# Substitutions in a minibinder against *Mycoplasmopsis synoviae* glutamyl-tRNA synthetase

An arginine stands out among the largely nonpolar side chains at this site on the target, a sequence from *Mycoplasmopsis synoviae* glutamyl-tRNA synthetase. The site consists of strands and adjoining loops, which a 90-residue minibinder meets mainly with two helices. All structures and binding outcomes here are computed predictions, and none comes from an assay.

Target sequence: MKINFKSTILQNGETKEFDFTASVDIDRYEDMDTFSFTEPTQNVANRIEISHKKINIFAGATTLFIEKDKNLASPFILNTPDGKVMEVNFYTRLLNLEIDPLNKYKFEYILYRLNDYQEDVIGNFKIELTIS

Starting binder: MVIYSTFFIIGMAIVAVILRYALKQGYSNKKIVEFLKENLSKYYGEPDRFEFEVLKKDKNYIKVRIYDKKTGQSFIAELKNGDFSYEVEN

In silico complex, binder last:
Amino acid sequence: MKINFKSTILQNGETKEFDFTASVDIDRYEDMDTFSFTEPTQNVANRIEISHKKINIFAGATTLFIEKDKNLASPFILNTPDGKVMEVNFYTRLLNLEIDPLNKYKFEYILYRLNDYQEDVIGNFKIELTIS
Amino acid sequence: MVIYSTFFIIGMAIVAVILRYALKQGYSNKKIVEFLKENLSKYYGEPDRFEFEVLKKDKNYIKVRIYDKKTGQSFIAELKNGDFSYEVEN
Repeated sequence: MKINFKSTILQNGETKEFDFTASVDIDRYEDMDTFSFTEPTQNVANRIEISHKKINIFAGATTLFIEKDKNLASPFILNTPDGKVMEVNFYTRLLNLEIDPLNKYKFEYILYRLNDYQEDVIGNFKIELTIS
Repeated sequence: MVIYSTFFIIGMAIVAVILRYALKQGYSNKKIVEFLKENLSKYYGEPDRFEFEVLKKDKNYIKVRIYDKKTGQSFIAELKNGDFSYEVEN
């Protein structure tokens, strides 16, 4: 089976697009359809888990959690050269989710950080997965 | 091919956090390179994938070259008065 992955990113008024096609392993985990594939240009392992209310994205060692009707944090742990640990949270807000099972999955989310209690938008992402 | 995946954008956001923190703490160029190398290797999965060079540093300014050995791409990351930007070099 093949997956076509298309990403459209809006960042600071600029639109950037990225797509590829790869071999995909499709399975189920809990109430989610799962898609495991390797991004071909950088050879990065990807796993995407999708249900009607949440999306989990695993790309290499990064993890991103997205959930309907929530501003959800995905923590990243950094090690300082002084031996301290910094927790950095990247937040998501799901704007749209459309599922045509085993055919097409579309979702849109905003990725942002909080700087002194203000949203600092990193980008708007539209993702389309097409199974063939 | 230039890659603008969620994976790449998160990586650049991590670089921005690292550079902002490093300037605030007054880290040497050597410590900044160590900070970048350790954390990008953690999330991008390969030791020695990236090479870093601090091109210029001042109180509220830092410019770093990031070379990705896996793709052969170079990026210039810049933090200027708290504003982060990056661009592809070559």

Every substitution is in the binder, and target residues are identified as such. Each mutant is made from the best design so far, and its substitutions are kept only if it improves on that design.

## 1. Ile14 to Tyr and Tyr43 to Gln

For the mutant with Ile14 to Tyr and Tyr43 to Gln, predicted affinity declines. Tyr14, in the first helix, keeps the contacts with target Phe76, Leu78 and Phe90. Gln43, in the second, hydrogen-bonds to target Thr62 but gives up the ring's packing and a bond to the backbone of target Ile77. Either substitution could be responsible.

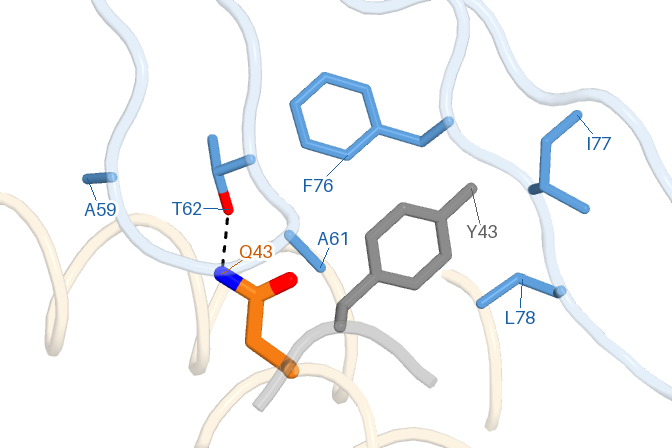
Tyr43 to Gln near target Thr62, Phe76 and Ile77, with the old side chain gray, the new one orange and target residues blue. In every panel, a dashed line is a polar contact in that particular model; the text counts only contacts that most of the models share.

## 2. Tyr4 to Leu and Phe7 to Ile

With Tyr4 to Leu and Phe7 to Ile in place, the binder is predicted to underperform the best design so far. Loop residue 4 moves from target Lys16 to target Phe18 and Glu39. Ile7, in the first helix, still meets target Ala59 and Thr62 but loses target Val44. Their effects cannot be separated.

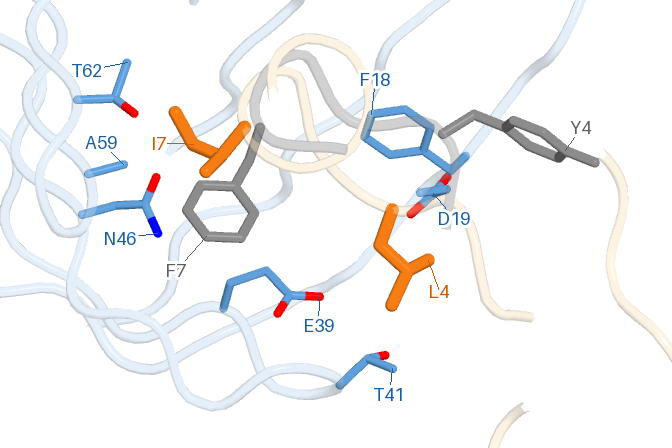
Tyr4 to Leu and Phe7 to Ile near target Phe18, Glu39, Ala59 and Thr62.

## 3. Ile14 to Leu

Ile14 to Leu leaves predicted affinity about as it is, so the starting design stays. Leucine retains target Phe76 and Phe90 while losing target Leu78. This nonpolar patch seems to accept either isomer.

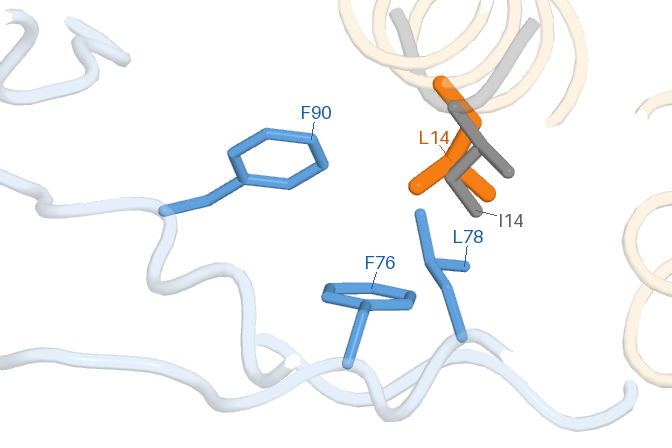
Ile14 to Leu beside target Phe76, Leu78 and Phe90.

## 4. Tyr27 to Lys and Lys70 to Arg

Put simply, Tyr27 to Lys with Lys70 to Arg is expected to make the binder hold far less tightly. In the loop between the helices, Tyr27 lies against target Pro81 and Asp82 and hydrogen-bonds to the latter. Lys27 offers only a salt bridge to that aspartate, and binder Lys31 loses its own. Arg70, in another loop, forfeits the hydrogen bond and packing with target Gln42. Both sites may contribute.

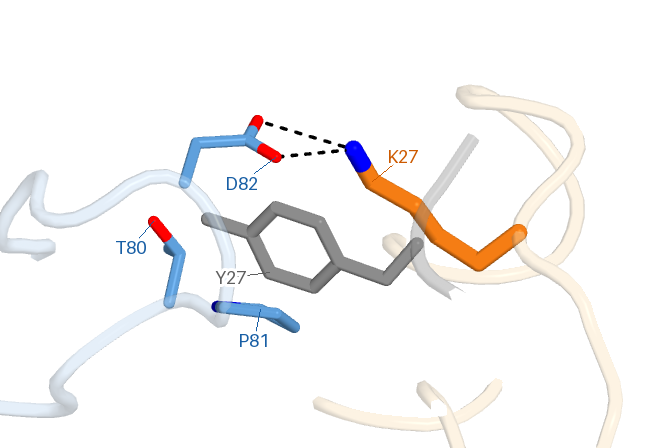
Tyr27 to Lys beside target Thr80, Pro81 and Asp82.

## 5. Ile10 to Tyr and Lys31 to Val

For the Ile10 to Tyr, Lys31 to Val mutant, computed affinity falls. Tyr10, in the first helix, keeps target Leu64 but trades target Phe76 for Thr62. Val31, in the second, still touches target Pro81 but has no charge to pair with target Asp82. A poorly fitting ring or the lost salt bridge could explain the decline.

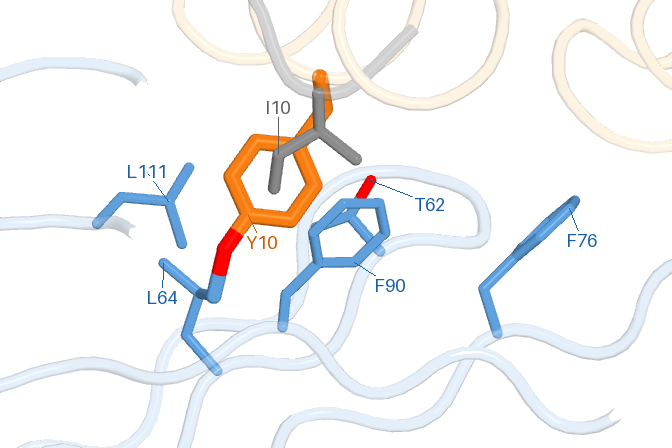
Ile10 to Tyr among target Thr62, Leu64, Phe76, Phe90 and Leu111.

## 6. Thr6 to Leu

With Thr6 to Leu in place, the binder is predicted to outbind the starting design and becomes the best design so far. Thr6, in the first helix, hydrogen-bonds to target Tyr109, whereas leucine nestles among target Ile57, Thr62, Leu64 and Phe125. Burying nonpolar surface in this pocket is probably worth more than the lost bond.

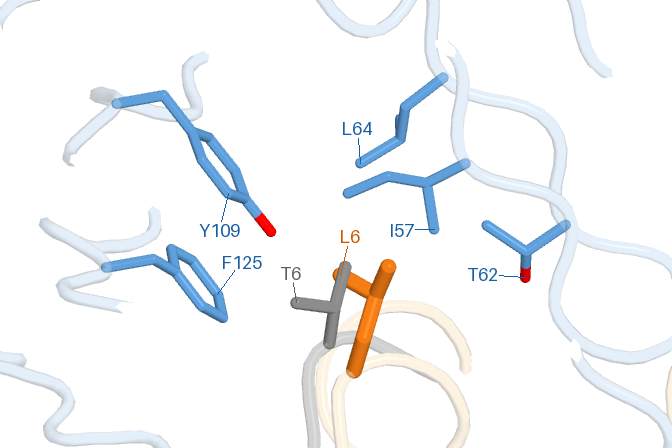
Thr6 to Leu among target Ile57, Thr62, Leu64, Tyr109 and Phe125.

## 7. Phe7 to Gln and Lys42 to Gln

Phe7 to Gln with Lys42 to Gln improves predicted affinity, and both are carried forward. Phe7 rests on target Val44 and Gly60, which glutamine only grazes. In the second helix, binder Gln42 keeps the hydrogen bond to the backbone of target Ile77 and adds one to target Asn79, as binder Glu38 loses its bond there. An amide can both donate and accept, which may suit this polar edge, but neither substitution is isolated.

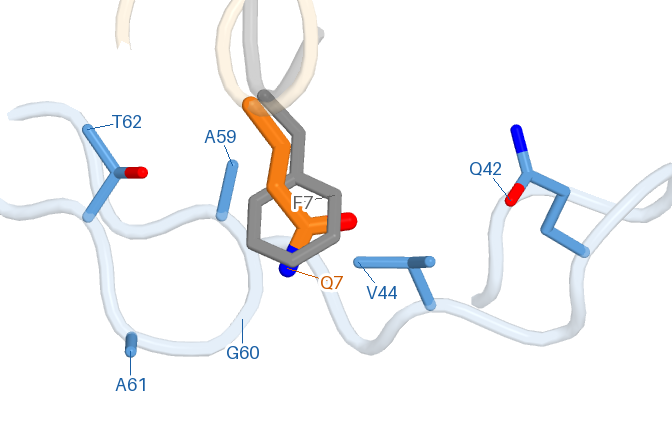
Phe7 to Gln near target Val44, Ala59, Gly60 and Thr62.

## 8. Ile14 to Leu and Tyr43 to His

Ile14 to Leu with Tyr43 to His is expected to tighten binding, and both are kept. Ile14 now contacts only target Phe90, while leucine also reaches target Leu78, as does binder Ile18. His43 only skims the target, giving up tyrosine's packing with target Ala61 and Phe76 and its bond to target Thr62. Leucine alone was neutral in mutant 3, but on a different background, so the credit remains uncertain.

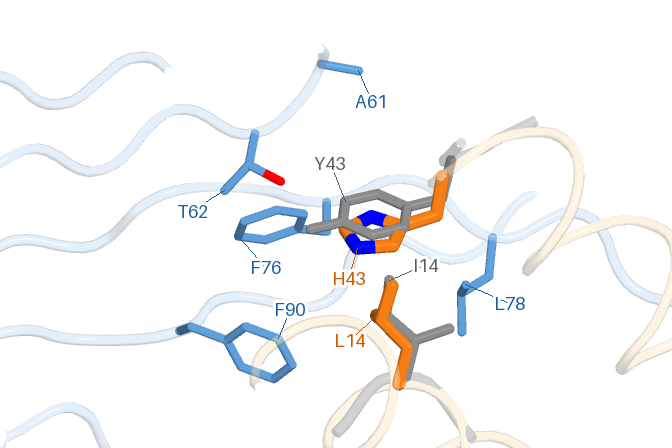
Ile14 to Leu and Tyr43 to His near target Ala61, Thr62, Phe76, Leu78 and Phe90.

## 9. Arg20 to Met and Phe84 to Met

For the Arg20 to Met, Phe84 to Met mutant, predicted affinity holds steady, and neither is kept. Met20 removes a positive charge from the first helix near target Arg113, yet makes little contact itself. Strand residue 84 only brushes target Asn12 in either form. The like-charge pairing may cost little.

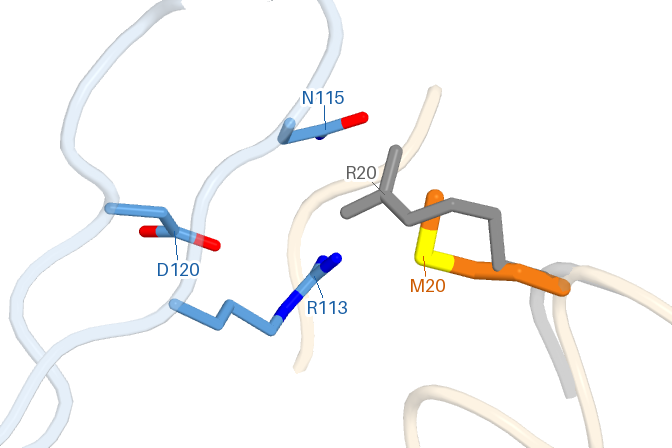
Arg20 to Met near target Arg113, Asn115 and Asp120.

## 10. Ser85 to Thr

With Ser85 to Thr in place, the binder is predicted to roughly match the best design so far, which stands. Neither side chain makes lasting contact with the target from this strand, so the extra methyl group probably has nothing to engage.

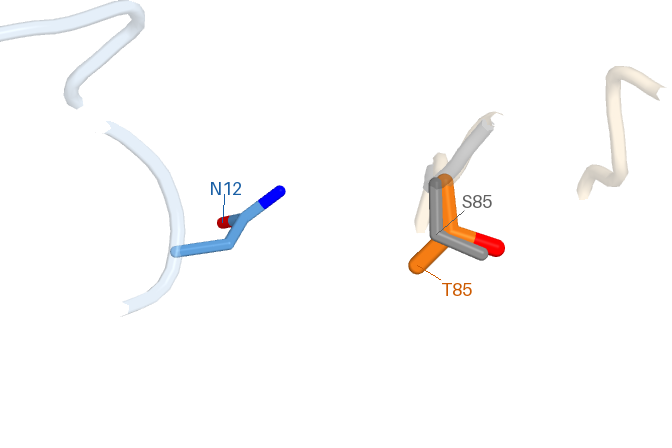
Ser85 to Thr, shown with target Asn12.

## 11. Phe35 to His

Phe35 to His weakens predicted affinity. Phe35, in the second helix, covers target Asn79, Thr80 and Pro81. Histidine still touches the last two and hydrogen-bonds to the backbone of the first, but binder Tyr27 loses its bond to target Asp82. The larger, nonpolar ring seems the better fit for this stretch.

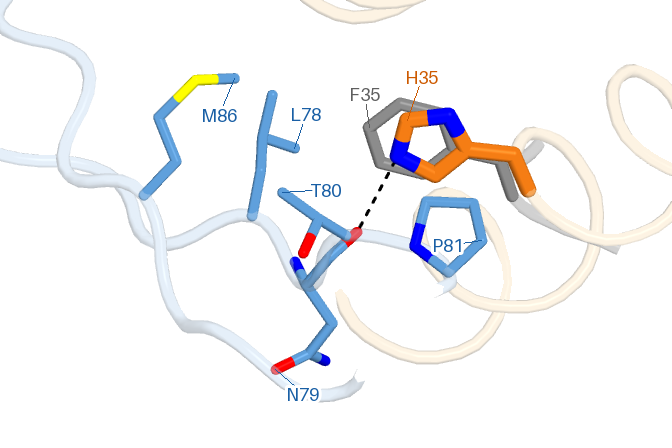
Phe35 to His against target Asn79, Thr80 and Pro81.

## 12. Ile3 to Val

Put simply, Ile3 to Val is expected to leave binding about as tight as before, and isoleucine stays. Valine, in the N-terminal loop, keeps target Phe18 but falls short of target Gln42, suggesting that the latter contact matters little.

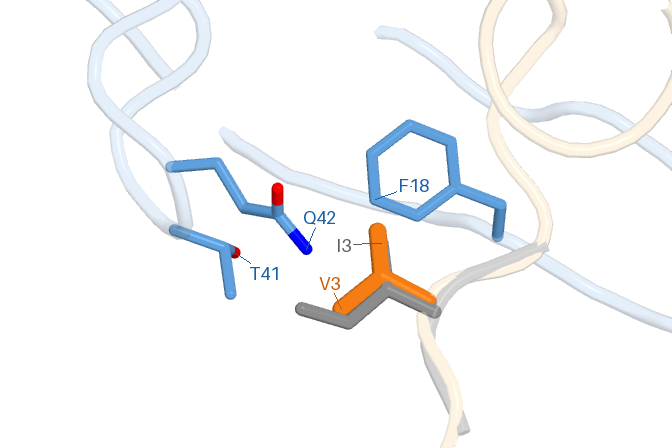
Ile3 to Val near target Phe18, Thr41 and Gln42.

## 13. Leu14 to Asp and Tyr21 to Arg

For the Leu14 to Asp, Tyr21 to Arg mutant, computed affinity declines. Asp14 forms a salt bridge with target Arg113 but loses target Phe90, and neighboring nonpolar contacts also lapse. Further along the helix, Arg21 keeps target Met86 but loses target Thr80. Stripping water from a carboxylate beside target Phe76 and Leu78 may cost more than the bridge returns, although Arg21 could share the blame.

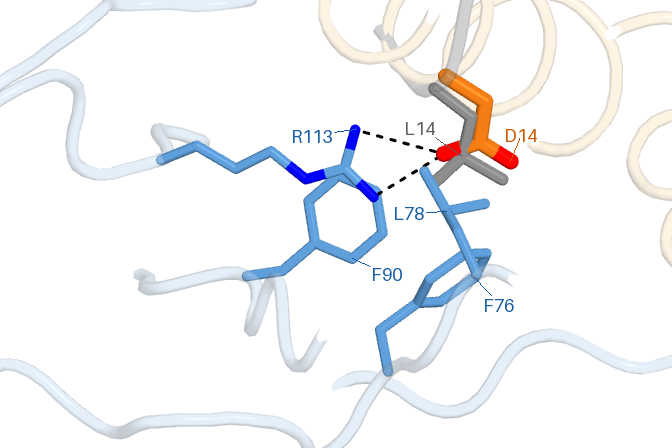
Leu14 to Asp among target Phe76, Leu78, Phe90 and Arg113.

## 14. Tyr4 to Ser and Gln7 to Tyr

With Tyr4 to Ser and Gln7 to Tyr in place, the binder is predicted to trail the best design so far. Ser4 still meets target Lys16, and Tyr7 gains packing with target Val44. However, binder Ile3 loses target Phe18 and Gln42, and Leu6 loses target Thr62. One or both substitutions may unseat the N-terminal end.

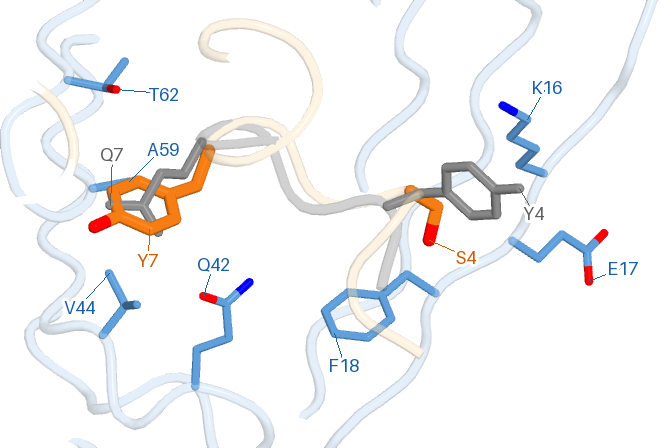
Tyr4 to Ser and Gln7 to Tyr near target Lys16, Phe18, Val44 and Thr62.

## 15. Leu14 to Arg and Gln42 to Leu

Leu14 to Arg with Gln42 to Leu lowers predicted affinity. Arg14 exchanges target Leu78 and Phe90 for target Phe76 and a hydrogen bond to the backbone of target Ile77. Leu42 cannot make glutamine's bonds to target Ile77 and Asn79. Charge enters a nonpolar patch as a polar edge loses its partner, and either mismatch could hurt.

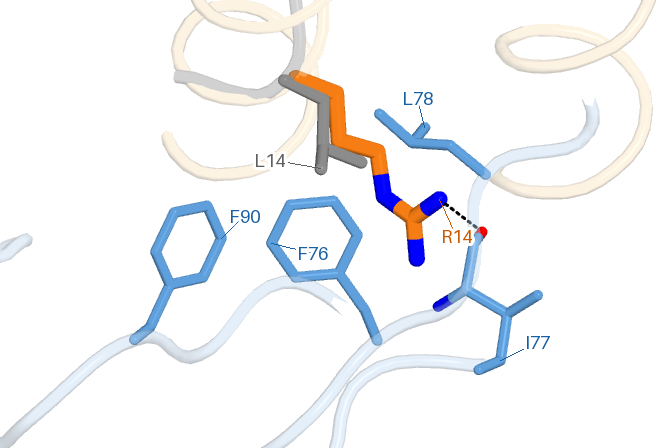
Leu14 to Arg among target Phe76, Ile77, Leu78 and Phe90.

## 16. Gln7 to Arg and Leu14 to Val

Gln7 to Arg with Leu14 to Val is expected to loosen the binder's hold. Arg7 gains a hydrogen bond to target Gln42. Val14 keeps target Phe90, but both it and binder Ile18 lose target Leu78. Valine may be too short for the patch, though a cost from arginine cannot be excluded.

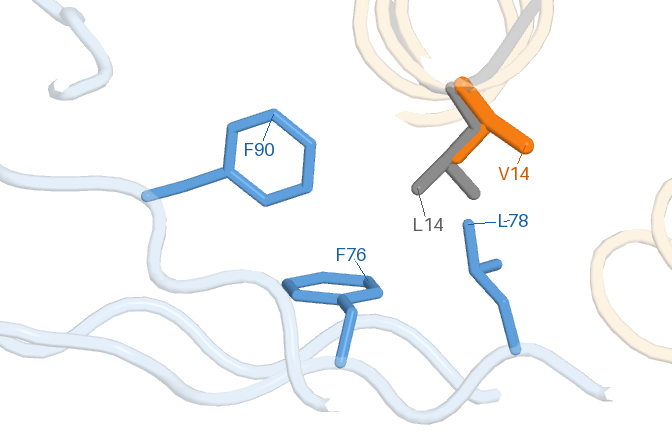
Leu14 to Val beside target Phe76, Leu78 and Phe90.

## 17. Leu6 to Asn

For the Leu6 to Asn mutant, predicted affinity drops sharply. Asparagine hydrogen-bonds to target Tyr109, as threonine did, and keeps target Phe125, but loses target Thr62 and Leu64. Together with mutant 6, this suggests that the pocket rewards nonpolar bulk over a hydrogen bond.

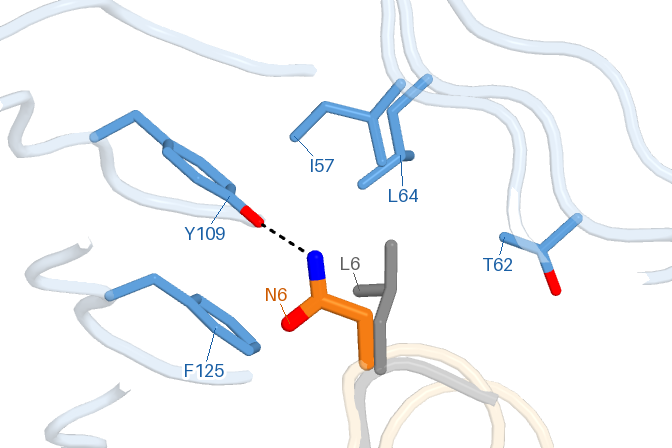
Leu6 to Asn among target Thr62, Leu64, Tyr109 and Phe125.

## 18. Tyr27 to Arg and Arg49 to Leu

With Tyr27 to Arg and Arg49 to Leu in place, the binder is predicted to underperform the best design so far. Arg27 forms a salt bridge with target Asp82, but both it and binder Lys31 lose target Pro81. Loop residue 49 loses its hydrogen bond to target Gln42. As in mutant 4, charge may be a poor replacement for the ring, though a second substitution again clouds the comparison.

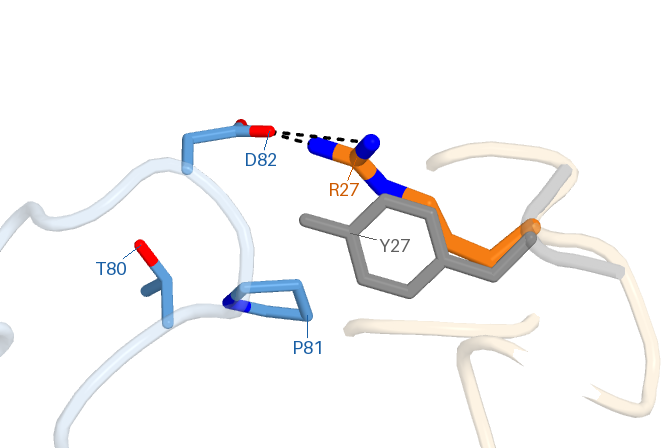
Tyr27 to Arg beside target Thr80, Pro81 and Asp82.

## The best design

Mutant 8 is the best overall, carrying Thr6 to Leu, Phe7 to Gln, Ile14 to Leu, Lys42 to Gln and Tyr43 to His. It is predicted to bind far better than the starting design, and its interface is modelled with confidence.

Final binder: MVIYSLQFIIGMALVAVILRYALKQGYSNKKIVEFLKENLSQHYGEPDRFEFEVLKKDKNYIKVRIYDKKTGQSFIAELKNGDFSYEVEN

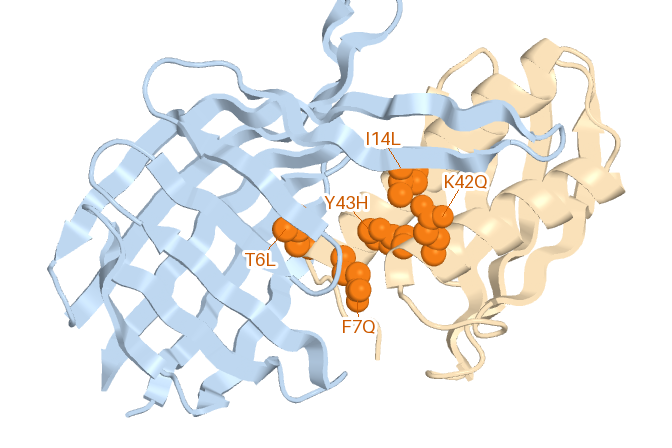
The final complex, with the target pale blue, the binder pale orange and side chains that differ from the start as orange spheres.

## What the target wants from a binder

The predictions favor a nonpolar face on the first helix. The clearest preference is for leucine at binder position 6, against target Thr62, Leu64 and Phe125. Binder Ile9, Ile10, Ala13, Leu14 and Val17 extend this face across target Phe76, Leu78, Phe90 and their neighbors, with leucine or isoleucine suiting position 14.

Around target residues 79 to 82, the predictions favor phenylalanine over histidine at binder position 35 and, less certainly, tyrosine at 21 and 27. Binder Asn39 and Gln42 supply amides for the target's exposed backbone at Ile77 and Asn79. Positions 7 and 43 need not pack closely, and the substitutions tried at 3, 20, 84 and 85 make little predicted difference.

The main thing to avoid is a small polar residue at position 6. On the weaker evidence of paired substitutions, the predictions also disfavor charge or a shorter side chain at 14, and giving up ring packing at 27 for a salt bridge.